# Editing a minibinder against a bacterial HD/PDEase domain-containing protein

The target, a bacterial HD/PDEase domain-containing protein: MCTELDQHIKNKILLILKKSPIPEDYEHALNVLKWVENLKPDSDIALQVAALGHDIERALPVEKVKRVDFASYDDFKRAHSENSARIMQKLLSEYPIPRNIIEKVVYLITYHEIGKDGDLDLNILKDADSLSFFEVNLPHYFNREGLRETYSRMLWGYRRLSEGAKVYLKNFHYNKDILNRFLKIVRSK

The starting minibinder, 67 residues long: MLTEEEEDRLIREYAEQMVNAPDDDSFQAAFEKAEAVIASASSRRSRRRLNRRLIEALDAAEERRNR

Folding the sequences together gives this model.
């Protein structure tokens, strides 16, 4: 995939995310890409595009899945990932992108919530996504969901991080002291 | 049976305990007590109100401690 096409695809994804009714989605996508690049400086275009587009269904409210429709948070996150992957496959198919690149993007988005032992790029995306949740999304999530849901989500987000990625949370700080206290407790579990 | 006034008072009390907890175990105990008050509310509307009150009480307690 050439550099001009790569940038065009990234810009297209970002334009869609700018219209998300969720105000932090655009910043989160950029931040996940930033973490991917920090964690793996030689990341390929498939991983970079997956980072930007992994939440794309949230920008499309008619098409997005809803938490209330699922018995468990894990089932919700799986459905969310599968729907975003489907949307990304459709979007990328409009461009002269090699089939193997599209397949890798779809794979990475589909499985990024859980990861897979031995799959470096998938686990980089998983870690980048979770680090960005703590860095960008967490204060917004707290304002929407309250204490109990936020604490539970932080536990989930922490536990899905690789051991090497957990160390980055050491220096995260929030304006709300309750979130700093939650982070301290979560990191001790 | 708790009135709204008693619920609000307990939420403020537990928020103060959370903010000023001397250790993580004391914090967790106060947090669980606040969540128990919210869980005991009879309706979704009441639970949402109490969640707002808890956040407000935490903010106020943090401001008092930080002065």

The site spans two mostly helical stretches of the target, one carrying L147, R148 and Y151, the other running from K176 to I185. Target residues L147, Y151, I178, F182 and I185 offer a hydrophobic surface, while R148, K176, D177, R181 and K184 supply charges. The binder meets them with helices 2 and 3 and the loop before helix 2. Below, positions up to 67 are always the binder's, and those above 140 are the target's.

Every structure and binding outcome here is computed rather than measured. Each variant is built on and compared with the best design so far, called the reference.

## A21→S, P22→T and L58→V

In the loop, the backbone of A21 hydrogen-bonds to target R181, and P22 has no consistent contact. L58, on helix 3, rests against L147 and I178. With these edits, the predicted association with the target improves, and the variant becomes the reference.

S21 hydrogen-bonds to R181, T22 stays uninvolved, and V58 touches only I178. Binder F31 also reaches R148, and I55 reaches G146. The new hydroxyl may help, or the smaller valine may let the helices settle differently, but the effects cannot be separated.

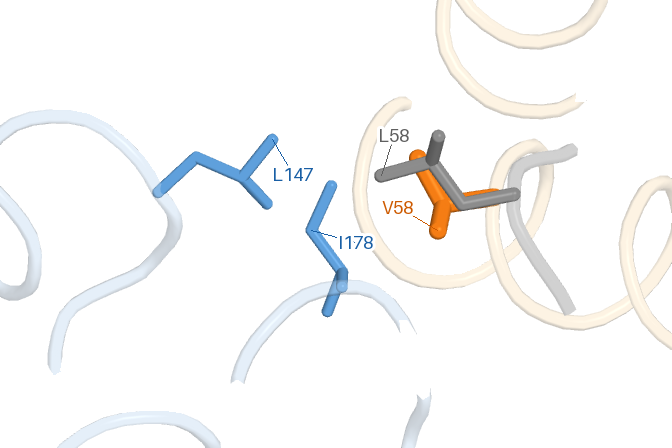
L58→V beside target L147 and I178, with the old side chain in gray, the new one in orange and target residues in blue. Each close-up shows one of several predicted models, with close polar atoms joined by dashes; a bond that most other predictions lack is treated as absent in the text.

## I55→K

I55, on helix 3, lies against target F142 and G146. I55→K is predicted to be favorable for binding and is carried forward.

K55 keeps both contacts and adds N143 and L147, while binder N51 gains a hydrogen bond to the E145 backbone and V58 meets L147. Lysine's long, flexible chain probably follows this surface better than branched isoleucine, enough to offset the nearby positive charge of target K176.

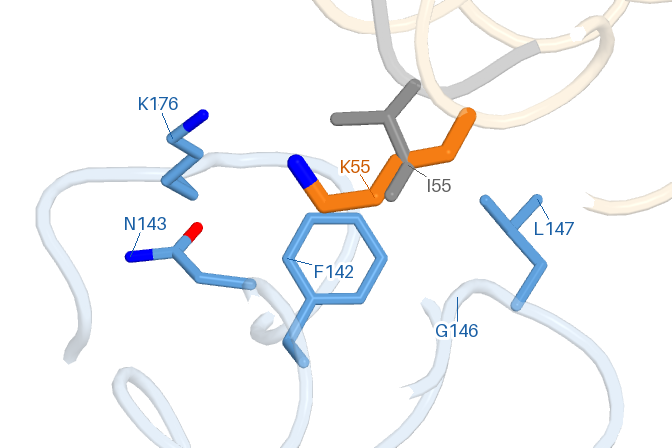
I55→K with target F142, N143, G146, L147 and K176.

## E62→W and R65→Y

On helix 3, E62 hydrogen-bonds to the backbone of target D177 and I178, despite sharing D177's charge. R65 forms a salt bridge with D177. In this variant, the modelled bond with the target is far weaker than in the reference, so both edits are dropped.

W62 leans on D177 without those hydrogen bonds, and Y65 finds no lasting partner. Large aromatics seem poorly suited to this polar spot, though either edit could account for most of the loss.

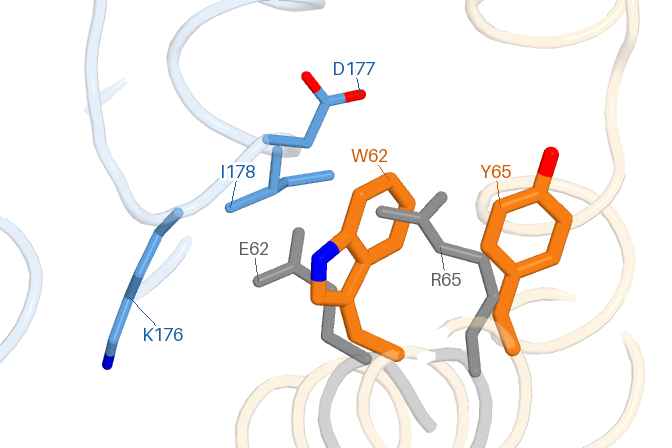
E62→W and R65→Y with target K176, D177 and I178.

## F27→L, F31→Y and L54→V

On helix 2, F27 sits among target I178, R181, F182 and I185, and F31 covers L147, Y151 and F182. L54, on helix 3, touches L147. Once these edits are introduced, the computed interaction weakens sharply, and the reference stands.

L27 no longer reaches I178. Y31 keeps its partners and adds R148, and V54 still touches L147, although binder K55 loses that contact. Smaller side chains at 27 and 54 plausibly loosen the hydrophobic packing, and the hydroxyl at 31 may carry its own cost.

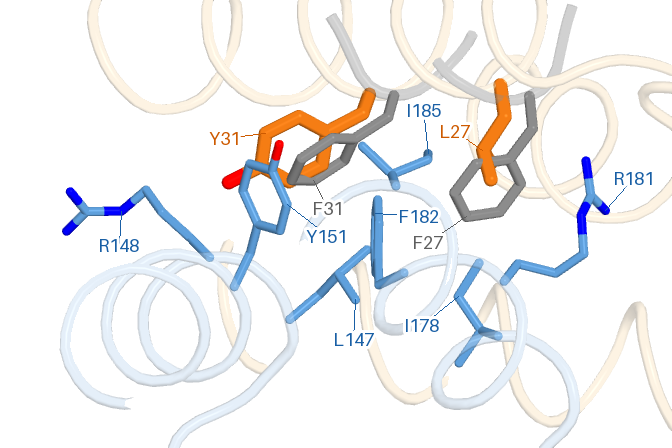
F27→L and F31→Y with target L147, R148, Y151, I178, R181, F182 and I185.

## F27→H and K55→E

F27 contacts target I178, R181, F182 and I185, while K55 runs along F142, N143, G146 and L147. This variant is expected to bind far less tightly than the reference and is set aside.

The prediction cannot place the binder reliably, so there are no new contacts to interpret. A smaller, polar ring among hydrophobic residues is one suspect, and the charge reversal at 55 is another.

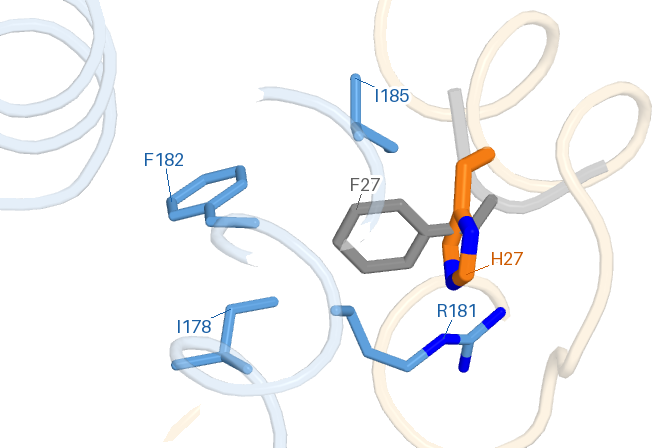
F27→H laid onto the earlier design's pose, with target I178, R181, F182 and I185.

## F27→Y

This edit adds just a hydroxyl to the ring that meets target I178, R181, F182 and I185. By the model's reckoning, the variant is a much weaker binder than the reference, so F27 stays.

Like leucine, tyrosine loses I178. The binder also loses the contacts of M18 with L147, N51 with E145 and K55 with N143, and new hydrogen bonds from Q28 to Y151 and K189 do not compensate. The likely explanation is a snug, nonpolar site that cannot take a hydroxyl without shifting the interface.

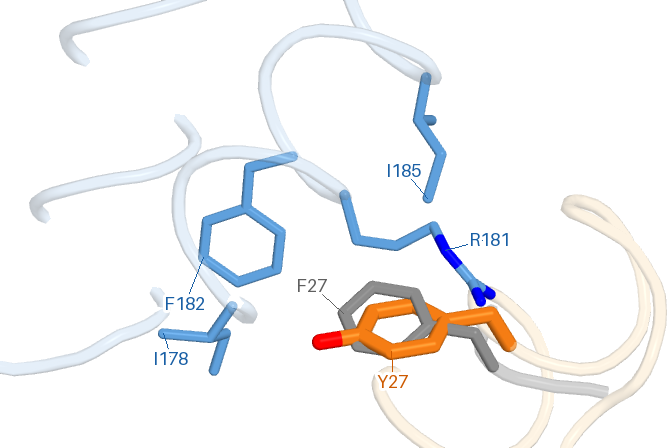
F27→Y with target I178, R181, F182 and I185.

## D23→E and N51→I

The backbone of loop residue D23 hydrogen-bonds to target R181, and N51, on helix 3, hydrogen-bonds to the E145 backbone. With these edits, the predicted association seems to hold, and the reference is unchanged.

E23 keeps the backbone bond, which needs no particular side chain. I51 only grazes G146, while K55 gains a hydrogen bond to the F142 backbone. The bond from N51 therefore looks dispensable, or at least replaceable.

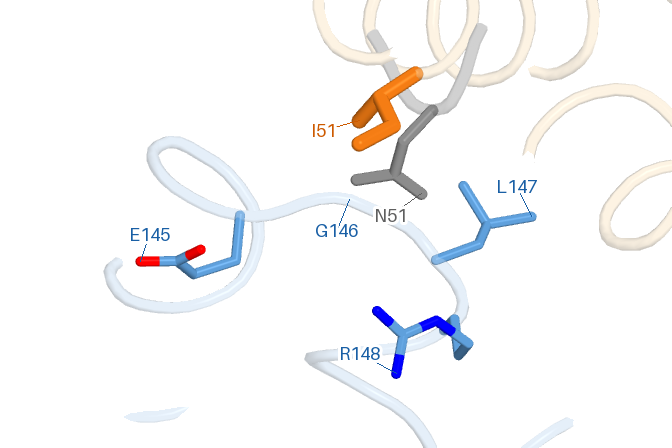
N51→I with target E145, G146, L147 and R148.

## E35→D, V58→A and E62→H

E35, on helix 2, lies along target R148 and forms a salt bridge with it. V58 touches L147 and I178, and E62 bonds to the backbone of D177 and I178. Together the edits are predicted to be strongly unfavorable for binding, and none is kept.

D35 retains the salt bridge without the packing, A58 loses I178, and H62 merely brushes D177. Every edited position gives something up, so the damage may be cumulative.

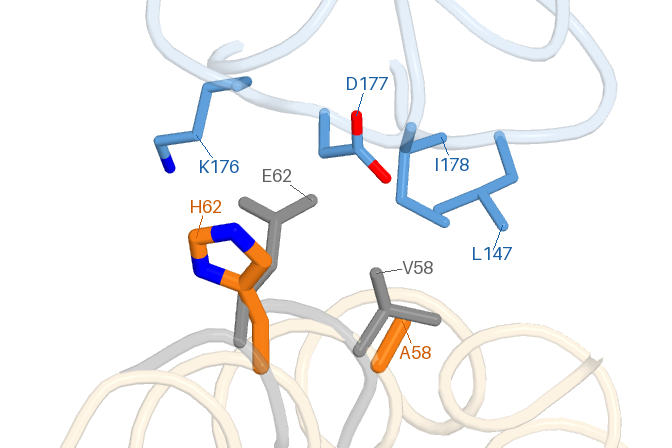
E62→H and V58→A with target L147, K176, D177 and I178.

## V58→T

V58 sits against target L147 and I178, and threonine swaps one of its methyl groups for a hydroxyl. In this variant, the computed bond with the target is about as strong as in the reference, which keeps its valine.

T58 holds on to I178 but not L147, and K55 gains a hydrogen bond to N143. Leucine, valine and threonine all reach I178 where alanine does not, suggesting that size matters more here than strict hydrophobicity.

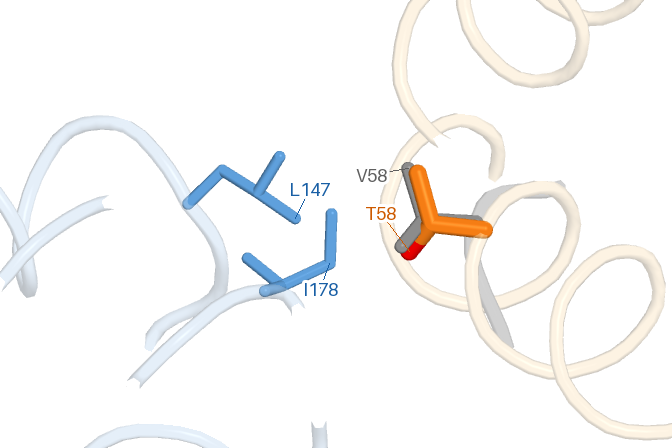
V58→T with target L147 and I178.

## D23→E and L54→A

D23 bonds through its backbone to target R181, and L54 rests on L147. Once these edits are introduced, the modelled interaction weakens greatly, and the variant is discarded.

E23 now hardly meets R181. A54 still touches L147, but K55 loses it, and N51 switches from the backbone of E145 to that of R148. Since D23→E is tolerated alongside N51→I, lost bulk at 54 is the likelier cause, though it is not tested alone.

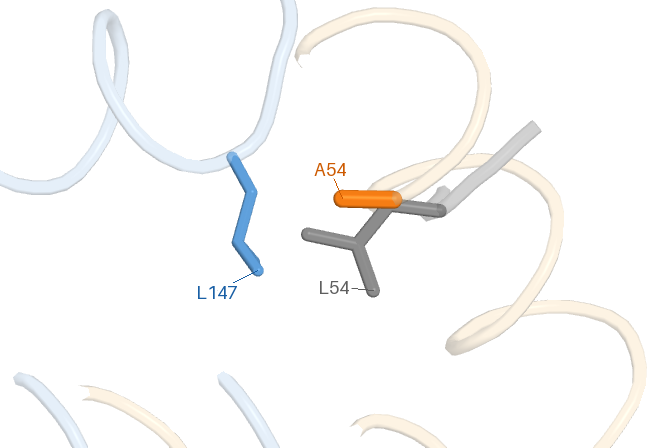
L54→A with target L147.

## Q28→M and A39→D

Both positions are on helix 2, where Q28 touches target I185 and A39 has no regular partner. According to the prediction, this variant should bind more tightly than the reference, and it takes over that role.

M28 spans Y151 and I185, and D39 forms a salt bridge with R148, alongside E35. Binder D24 and F31 regain contact with I185 and R148, respectively. Both wider hydrophobic coverage and a second acid beside the arginine could contribute.

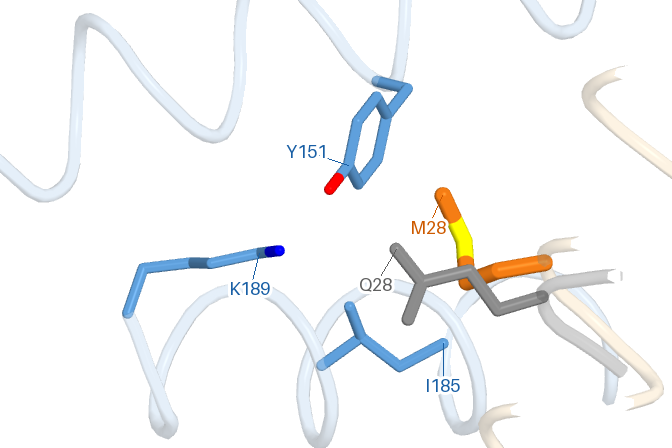
Q28→M with target Y151, I185 and K189.

## E35→L and E62→G

E35 pairs with target R148, and E62 hydrogen-bonds to the backbone of D177 and I178. By the model's reckoning, this variant is about as good a binder as the reference, which stays in place.

L35 lies against R148 without a salt bridge, G62 makes no stable contact, and binder D24 gains a salt bridge with R181. D39 may be enough to satisfy R148, and removing E62 may relieve repulsion from D177. Losing E62's hydrogen bonds is thus unlikely to be the whole explanation for the W62 and H62 variants.

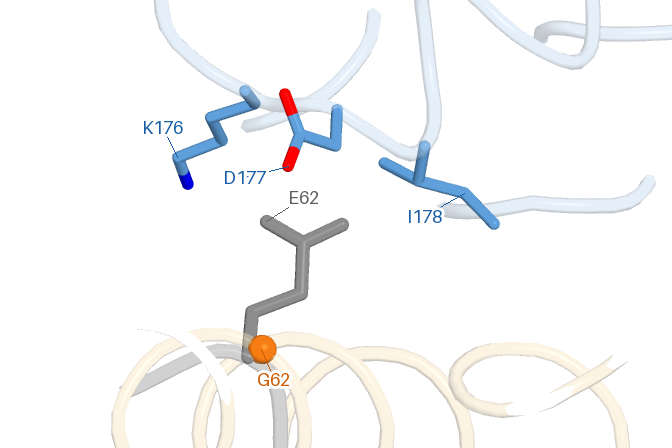
E62→G with target K176, D177 and I178.

## M28→F and K55→I

M28 contacts target Y151 and I185. K55 covers F142, N143, G146 and L147, and in this reference also hydrogen-bonds to N143. With these edits, the predicted association deteriorates, and neither is adopted.

F28 keeps only Y151, I55 keeps only F142 and G146, and N51 loses its bond to E145. This agrees with the earlier advantage of lysine over isoleucine, though the rigid ring at 28 may share the blame.

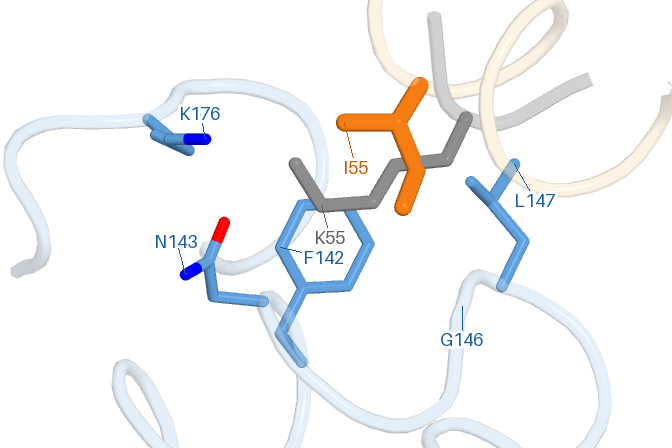
K55→I with target F142, N143, G146, L147 and K176.

## E35→N

E35 both rests against target R148 and pairs with its charge. E35→N is computed to be roughly neutral for binding, and the reference keeps E35.

N35 preserves the packing and replaces the salt bridge with a hydrogen bond. As with leucine, a charge at 35 appears optional, at least while D39 is present.

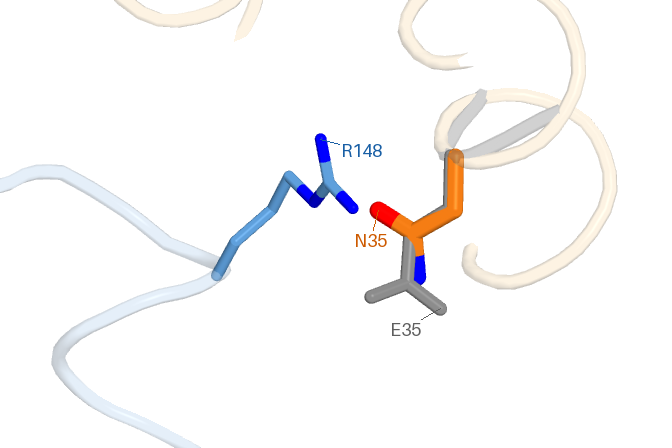
E35→N with target R148.

## E35→M, D39→A and K55→I

E35 and D39 both form salt bridges with target R148, and K55 contacts F142, N143, G146 and L147. In this variant, the predicted bond with the target is weaker than in the reference, so the edits are rejected.

M35 still touches R148, but both salt bridges are gone, and I55 meets only F142. Leaving R148 without an acidic partner may hurt, although the return to isoleucine could explain the result by itself.

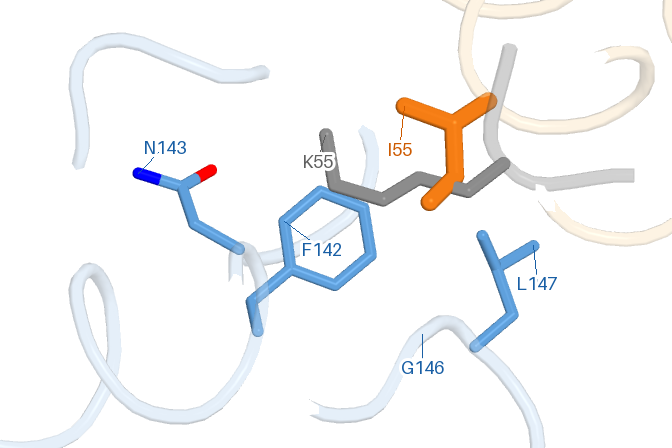
K55→I with target F142, N143, G146 and L147.

## The design with A21→S, P22→T, Q28→M, A39→D, I55→K and L58→V

The best design overall is the reference established by Q28→M and A39→D. It is predicted to bind far better than the starting design, and its interface is modelled with confidence.

Its sequence: MLTEEEEDRLIREYAEQMVNSTDDDSFMAAFEKAEAVIDSASSRRSRRRLNRRLKEAVDAAEERRNR

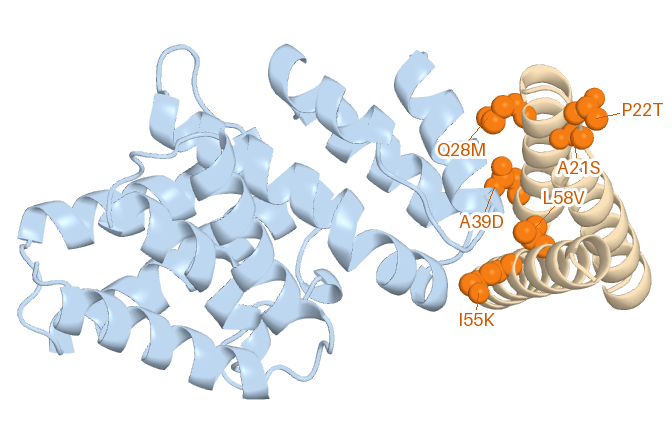
The whole final complex, with the target in pale blue, the binder in pale orange and side chains that differ from the start as orange spheres.

## What this target wants from a binder

The predictions favor a hydrophobic center with phenylalanine at 27, set against target I178, R181, F182 and I185. Even tyrosine is costly there. F31 and L54 cover target L147 and are best retained, though they are only changed in combination with other edits. Position 58 seems to need enough bulk to reach I178, with valine or threonine sufficing. At 55, lysine is favored over isoleucine, probably for its reach from F142 to L147.

Around that center, the predictions favor methionine at 28, facing Y151 and I185, together with aspartate at 39, facing R148. The best design also pairs S21 with R181, D24 with K184, D59 with K176 and R65 with D177, though none of these is tested alone. Positions 35 and 51 look more forgiving, and 62 tolerates glycine alongside E35→L.

The changes to avoid are replacing F27 and, on the less direct evidence of combined edits, shrinking L54, cutting 58 down to alanine, or placing aromatic rings at 62 and 65 near target D177.